The target was holo-[acyl-carrier-protein] synthase from the Bacillus cereus group.

Target sequence: MILGIGFDLVEIERVSRIYKRSPRILQTFLTNKEKVYFDQIMNEHRKFEWLSGRFSAKEAAIKAISSGLGILIKFTDIEILYDELGRPTICLTDEIQSKLLFRVNWNLSITHTKTTAGAFVIIEKIL

Starting minibinder sequence: GEEALRRRAEEVTRIANEMIRDGEDTDLFYVFAVAYLVKNGVPQEDAERIIAAVRAEVDAAHQ

Predicted complex (target, then binder):
Amino acid sequence: MILGIGFDLVEIERVSRIYKRSPRILQTFLTNKEKVYFDQIMNEHRKFEWLSGRFSAKEAAIKAISSGLGILIKFTDIEILYDELGRPTICLTDEIQSKLLFRVNWNLSITHTKTTAGAFVIIEKIL
Amino acid sequence: GEEALRRRAEEVTRIANEMIRDGEDTDLFYVFAVAYLVKNGVPQEDAERIIAAVRAEVDAAHQ
């Protein structure tokens, strides 16, 4: 059973321009582990592509859980790193996970063009 | 405290004004500004209200 759906698009150049004005403000949406990963990306284009993808993914996740379950979460309540197959995977903090009355699957897809990052999130109930 | 919050709100206001002067859209910046206040201990609802007030002030200043 699908419980929630979220979708988001963001222009990579908008993200990069904000980063250049205030990297400290922009980076606050990342967890510490995501920030470590971000800091290791050497190619500038890939750096902002990755950052924009994580932003759109977190926005999509927030929309999906808010509309589907009525739960409000912060950007830092969501961590998106890689599983053993190299797929970006959503993890919630233990605190937020404990607020769910049942287990759910997070289905995440991130994509981008040269100029745009986008993400789609589906929350499914696990029985 | 309250003085640190005021300084952070002034920082957000200054950057938003600069962006508008340069012809840049500020919608995305305000999303990050809310996250910035929340990271620094402001409750989500209060952060949203503060940034909405900053946005209104900045918009009024640029007609």

All structures and binding outcomes here were computed predictions, and none was measured.

## Variant 1: D27S

The binder was changed by D27S in helix 2, where the aspartate had only grazed target R14. What followed was enhanced predicted binding. S27 hydrogen-bonded to R14, while binder E24 lost its salt bridge to target R17. The small hydroxyl was probably better placed to meet R14 than the carboxylate had been. This variant became the incumbent, the design on which later substitutions were made.

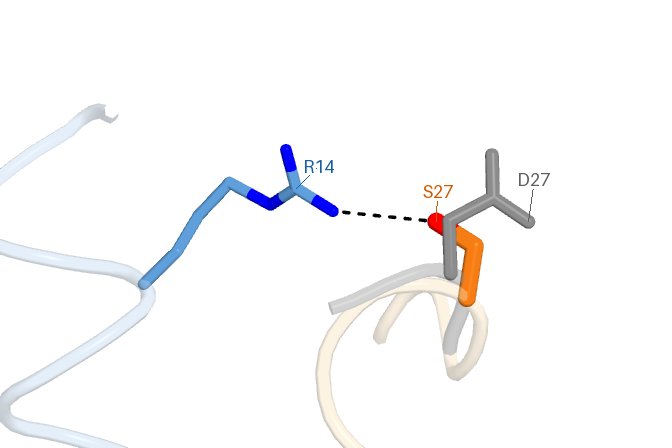
D27S near target R14, with the old side chain gray, the new one orange and target residues blue. Only one of the repeated predictions is pictured each time, with dashes for its possible hydrogen bonds; a bond that most other predictions lack is treated as absent in the text.

## Variant 2: F32M

F32M replaced a helix 2 ring that nestled among target I18, L26, F29 and F55. Frankly, the mutant looked like a large step backward in predicted binding. Methionine missed target F29, and although binder E24 regained R17, binder L28 lost target V15 and binder V31 lost target F55. A flexible chain apparently filled this hydrophobic site less well than a broad ring.

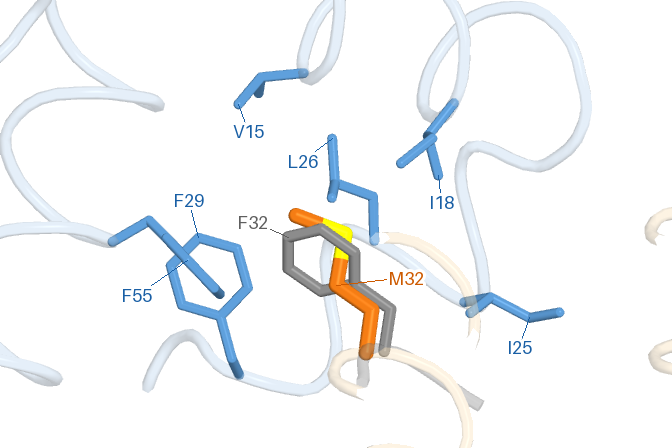
F32M among target V15, I18, I25, L26, F29 and F55.

## Variant 3: E18Q and L28V

E18Q neutralized a helix 1 glutamate paired with target R21, and L28V shortened a helix 2 leucine lying against target R14, V15, I18 and F55. Together they gave a severely compromised predicted affinity. The complex could not be modelled reliably, and either the missing charge or the shorter reach could have been responsible.

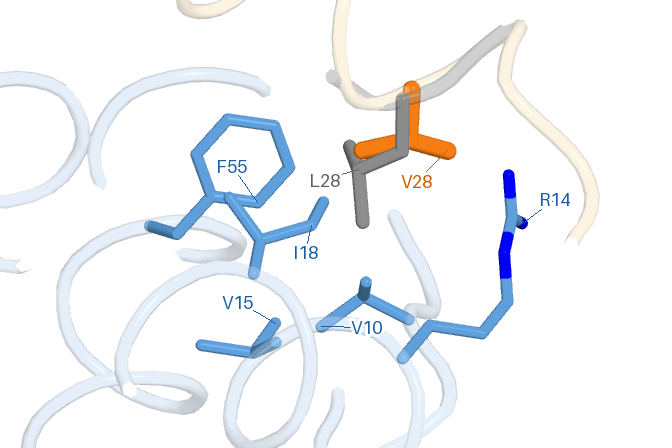
L28V laid onto the earlier pose, near target V10, R14, V15, I18 and F55.

## Variant 4: E18K

E18K reversed the charge of the same partner of target R21. This binder was predicted to bind far more weakly than the incumbent, and its placement was uncertain. Lysine presumably turned an attraction to the arginine into a repulsion.

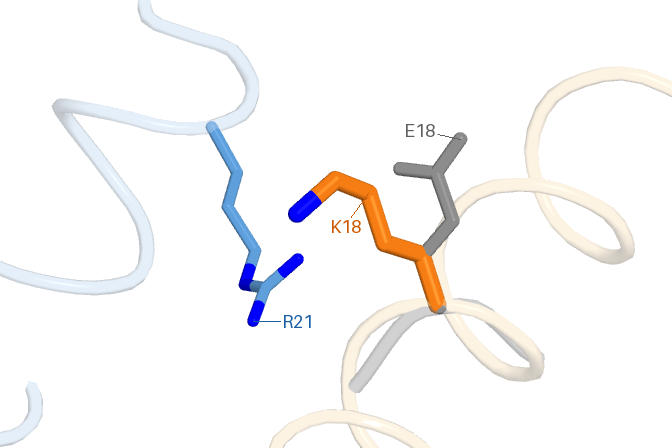
E18K laid onto the earlier pose, beside target R21.

## Variant 5: D22S and F29Y

D22S replaced another helix 1 acid paired with target R21, and F29Y added a hydroxyl to a binder ring touching target I18 and I25. A large impairment of predicted binding followed. S22 still hydrogen-bonded to R21, and Y29 kept both isoleucines. The cost may have come from losing the charge or from putting a polar group in greasy surroundings.

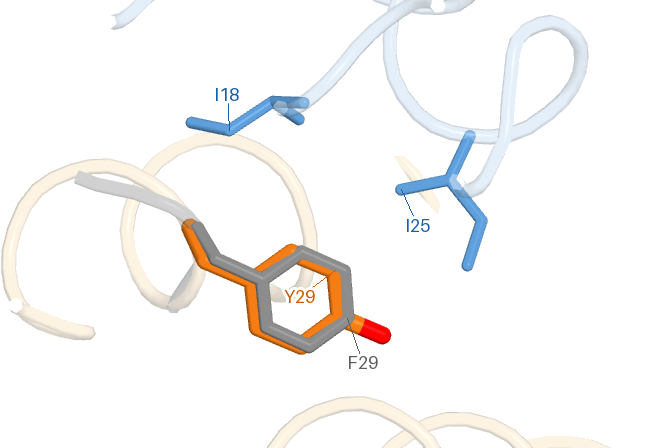
F29Y beside target I18 and I25.

## Variant 6: S27D and E48K

S27D restored aspartate where serine had hydrogen-bonded to target R14, and E48K altered a helix 3 residue with no lasting target contact. The prediction looked like a wash, and the incumbent stayed. Neither new residue engaged the target steadily. Given variant 1, a loss might have been expected, so either E48K compensated or the serine's advantage was not robust.

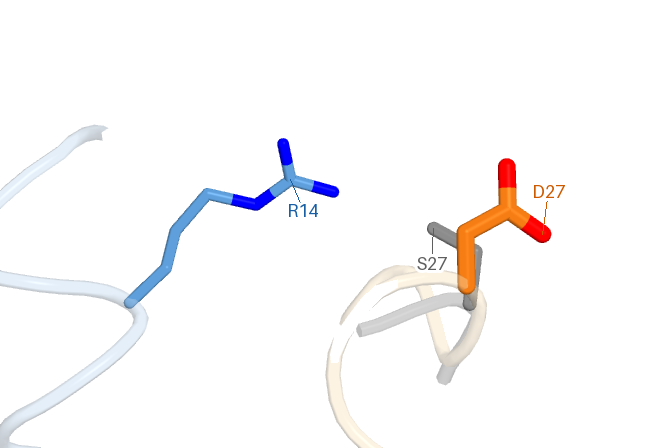
S27D near target R14.

## Variant 7: M19E and E45R

M19E replaced a helix 1 methionine resting against target R21, while E45R changed a helix 3 residue without a steady partner. The pair sharply compromised predicted affinity, leaving no trustworthy model of the complex. Methionine may have cushioned the arginine in a way that another acid could not, but E45R was not ruled out.

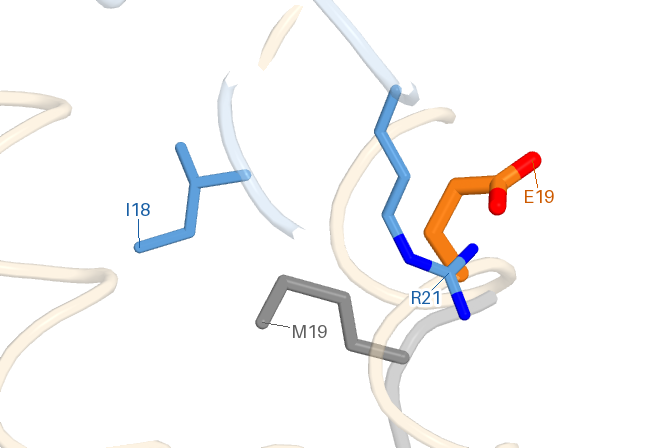
M19E laid onto the earlier pose, near target I18 and R21.

## Variant 8: Y36F

Y36F removed the hydroxyl from a helix 2 tyrosine that touched target I25 and T28 and hydrogen-bonded to T28 through its backbone. This binder was predicted to bind about as strongly as the incumbent, which was retained. F36 preserved those contacts and also touched target R24, suggesting that the hydroxyl was dispensable.

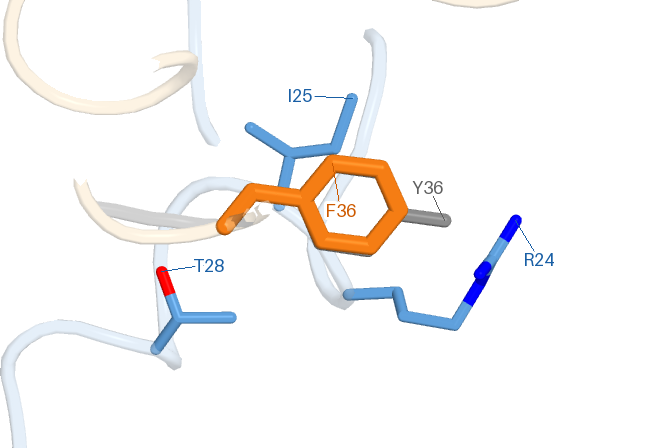
Y36F beside target R24, I25 and T28.

## Variant 9: A52E and A61R

A52E and A61R put charges in place of helix 3 alanines that had no persistent target contact. There was no net effect on predicted binding, and neither was kept. The new side chains also found no steady partners, probably because they lay too far from the target.

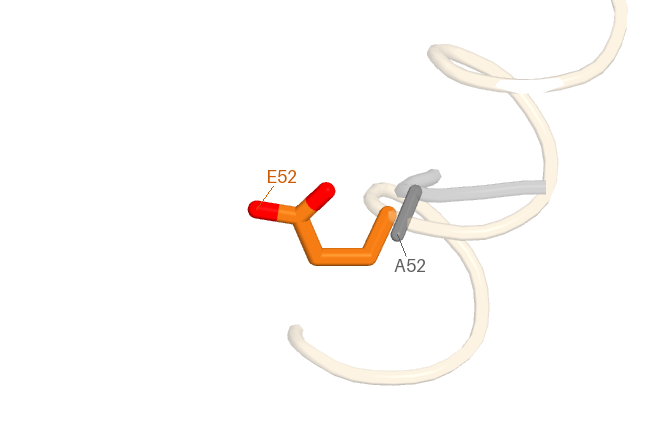
A52E, with no target residue close enough to be drawn.

## Variant 10: A33L

A33L enlarged a helix 2 alanine that just brushed target I25. In the prediction, this looked like a major step backward, with no dependable binding arrangement. Leucine may have crowded I25 or disturbed the binder's own fold, so light contact had not necessarily meant spare room.

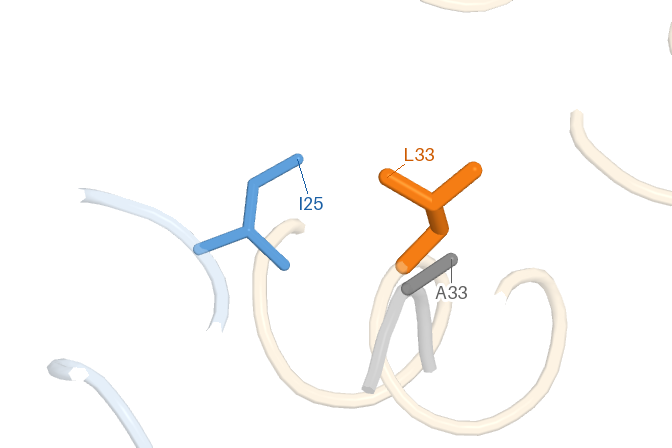
A33L beside target I25.

## Variant 11: E57Y and A61R

E57Y and A61R changed helix 3 residues that made no sustained contact with the target. Introduced together, they compromised predicted affinity. Neither gained a partner, yet binder E18 lost its salt bridge to target R21. Variant 9 had tolerated A61R, which cast suspicion on E57Y, but the contacts did not explain how it might act from a distance.

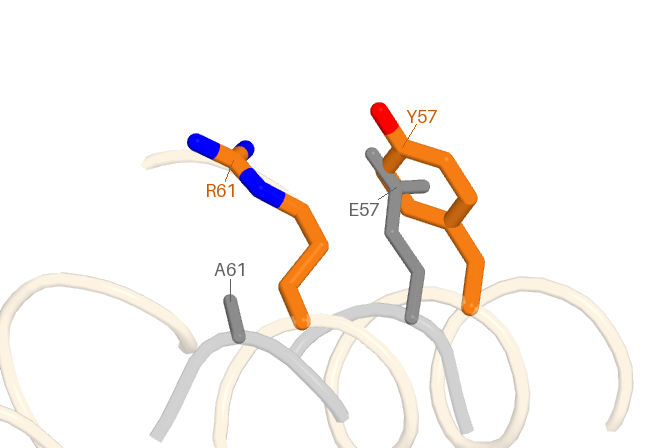
E57Y and A61R, with no target residue close enough to be drawn.

## Variant 12: F32I and Y36L

F32I and Y36L made two helix 2 aromatics aliphatic. The first had touched target I18, L26, F29 and F55, and the second target I25 and T28. This binder was expected to bind far more weakly than the incumbent and could not be placed with confidence. The substitutions were not separated, but the result agreed with variant 2 in suggesting that hydrophobicity without the right shape was insufficient.

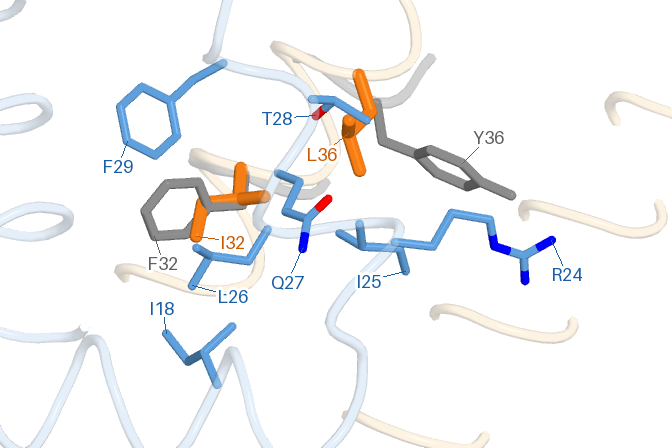
F32I and Y36L laid onto the earlier pose, near target I18, R24, I25, L26, Q27, T28 and F29.

## Variant 13: E11D

E11D shortened a helix 1 glutamate that formed a salt bridge with target R24 and leaned on target I25. What followed was a severe impairment of predicted binding, and the modelled pose became unreliable. Since the charge was unchanged, the likely problem was reach, or perhaps aspartate's poorer fit in a helix.

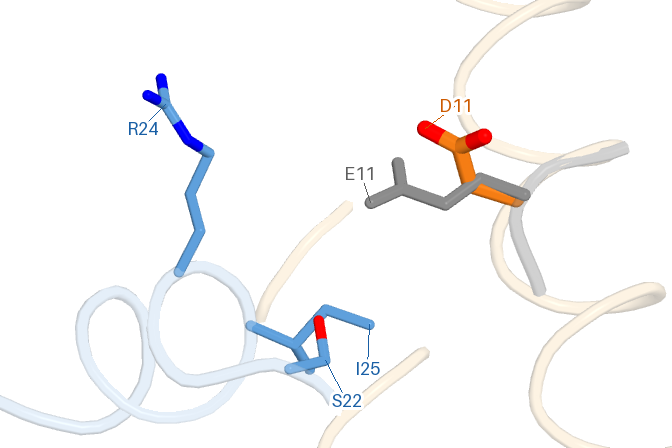
E11D near target S22, R24 and I25.

## Variant 14: A35S and K39E

A35S added a hydroxyl to a helix 2 alanine touching target F75. K39E reversed a lysine that touched target T28, hydrogen-bonded to the backbone of target L30 and sat near the like-charged target K35. The mutant looked like an improvement in predicted binding and became the incumbent.

S35 kept F75. E39 kept T28, formed a salt bridge with target K74, and lay against target T76 with a hydrogen bond. Binder Y36 also gained a hydrogen bond to target R24. Relief of repulsion was a plausible reason, although the serine could have contributed.

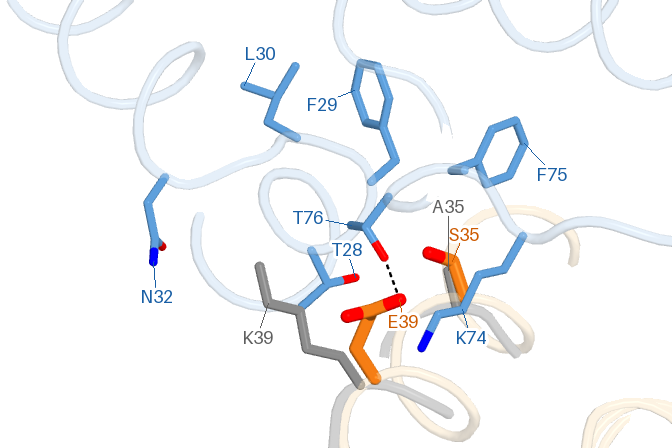
K39E and A35S near target T28, F29, L30, N32, K74, F75 and T76.

## Variant 15: D25N and L28F

D25N neutralized a loop aspartate paired with target R14, and L28F enlarged the leucine touching target V10, R14, V15, I18 and F55. Predicted affinity was reduced. F28 kept the same neighbors, but N25 made no steady contact and binder S27 lost its hydrogen bond to R14. A loosened hold on that arginine was the likely cost, whether caused by the neutral amide or the bulkier ring.

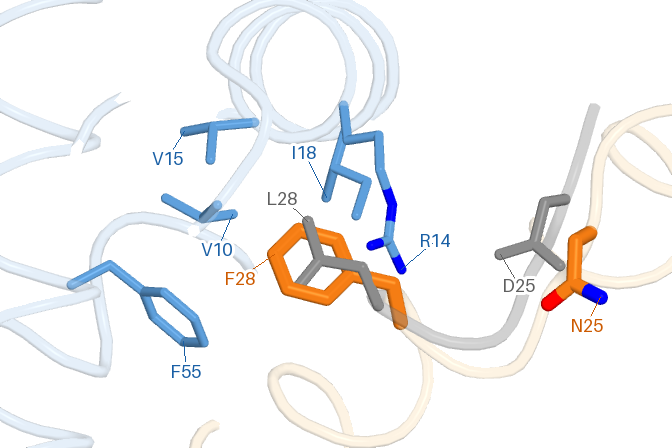
L28F and D25N near target V10, R14, V15, I18 and F55.

## Variant 16: E18Y

E18Y put an aromatic ring in place of the glutamate paired with target R21. This binder was predicted to bind much more weakly than the incumbent, without a credible pose. Every replacement tried here had removed the negative charge and fared badly, which suggested that the salt bridge was important.

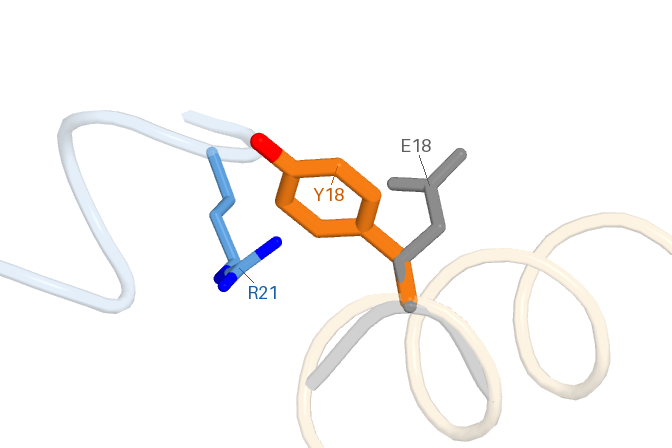
E18Y laid onto the earlier pose, beside target R21.

## Variant 17: E39T

The binder was changed by E39T, replacing the glutamate that engaged target T28, K74 and T76. No net effect on binding was predicted, and E39 stayed. Threonine touched T28 and hydrogen-bonded to its backbone, but the links to K74 and T76 vanished, as did the bond from binder Y36 to target R24. The gain in variant 14 therefore probably did not depend on the salt bridge.

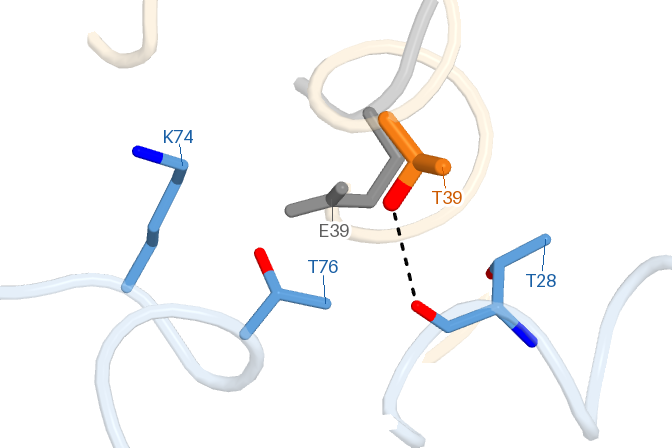
E39T near target T28, K74 and T76.

## Variant 18: Q44L and E48K

Q44L and E48K altered helix 3, where the glutamine had skimmed target K74 and the glutamate had no steady partner. The pair looked like an improvement in predicted binding, and both were kept. L44 only grazed target I73, and K48 stayed out of steady contact.

Elsewhere, binder I15 gained contact with target R21, and binder S35 hydrogen-bonded to the side chain and backbone of target T28. Binder E11, L28 and E39 lost their links to target I25, V10 and K74, respectively. A subtle reseating may have helped, but the contacts gave no clear explanation and neither substitution was isolated.

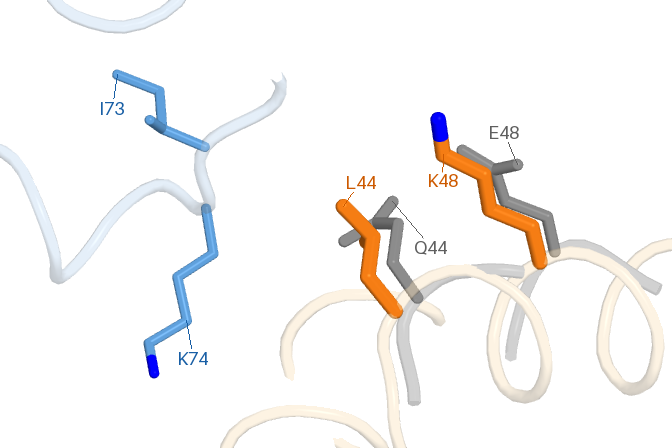
Q44L and E48K near target I73 and K74.

## The resulting design

Variant 18 was the best overall, carrying D27S, A35S, K39E, Q44L and E48K. Its interface was modelled with confidence, and its predicted binding was far better than that of the starting design.

Final sequence: GEEALRRRAEEVTRIANEMIRDGEDTSLFYVFAVSYLVENGVPLEDAKRIIAAVRAEVDAAHQ

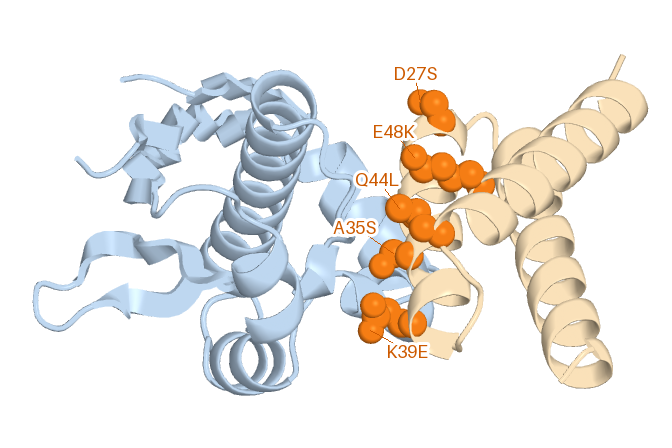
The final complex, with the target pale blue, the binder pale orange and side chains that differ from the start as orange spheres.

The predictions favored a closely fitted hydrophobic face on helix 2. Binder L28, F29, V31 and F32 covered the patch formed by target V15, I18, I25, L26, F29, F55 and F75. The preferred side chains were phenylalanine at 32, small alanine at 33 and an aromatic, with or without a hydroxyl, at 36. Leucine at 28 and phenylalanine at 29 also seemed worth preserving, though they were changed only in pairs.

Around that patch, the predictions favored acids facing the target's arginines: a full-length glutamate at binder 11 for R24, binder E18, D22 and E24 for R21 with M19 alongside, and binder D25 for R14, supported by S27. Near target T28, they favored serine at binder 35 together with glutamate or threonine at 39. The changes to avoid were removing or shortening those acids, giving up the ring at 32, adding bulk at 33 and, probably, placing a positive charge at 39.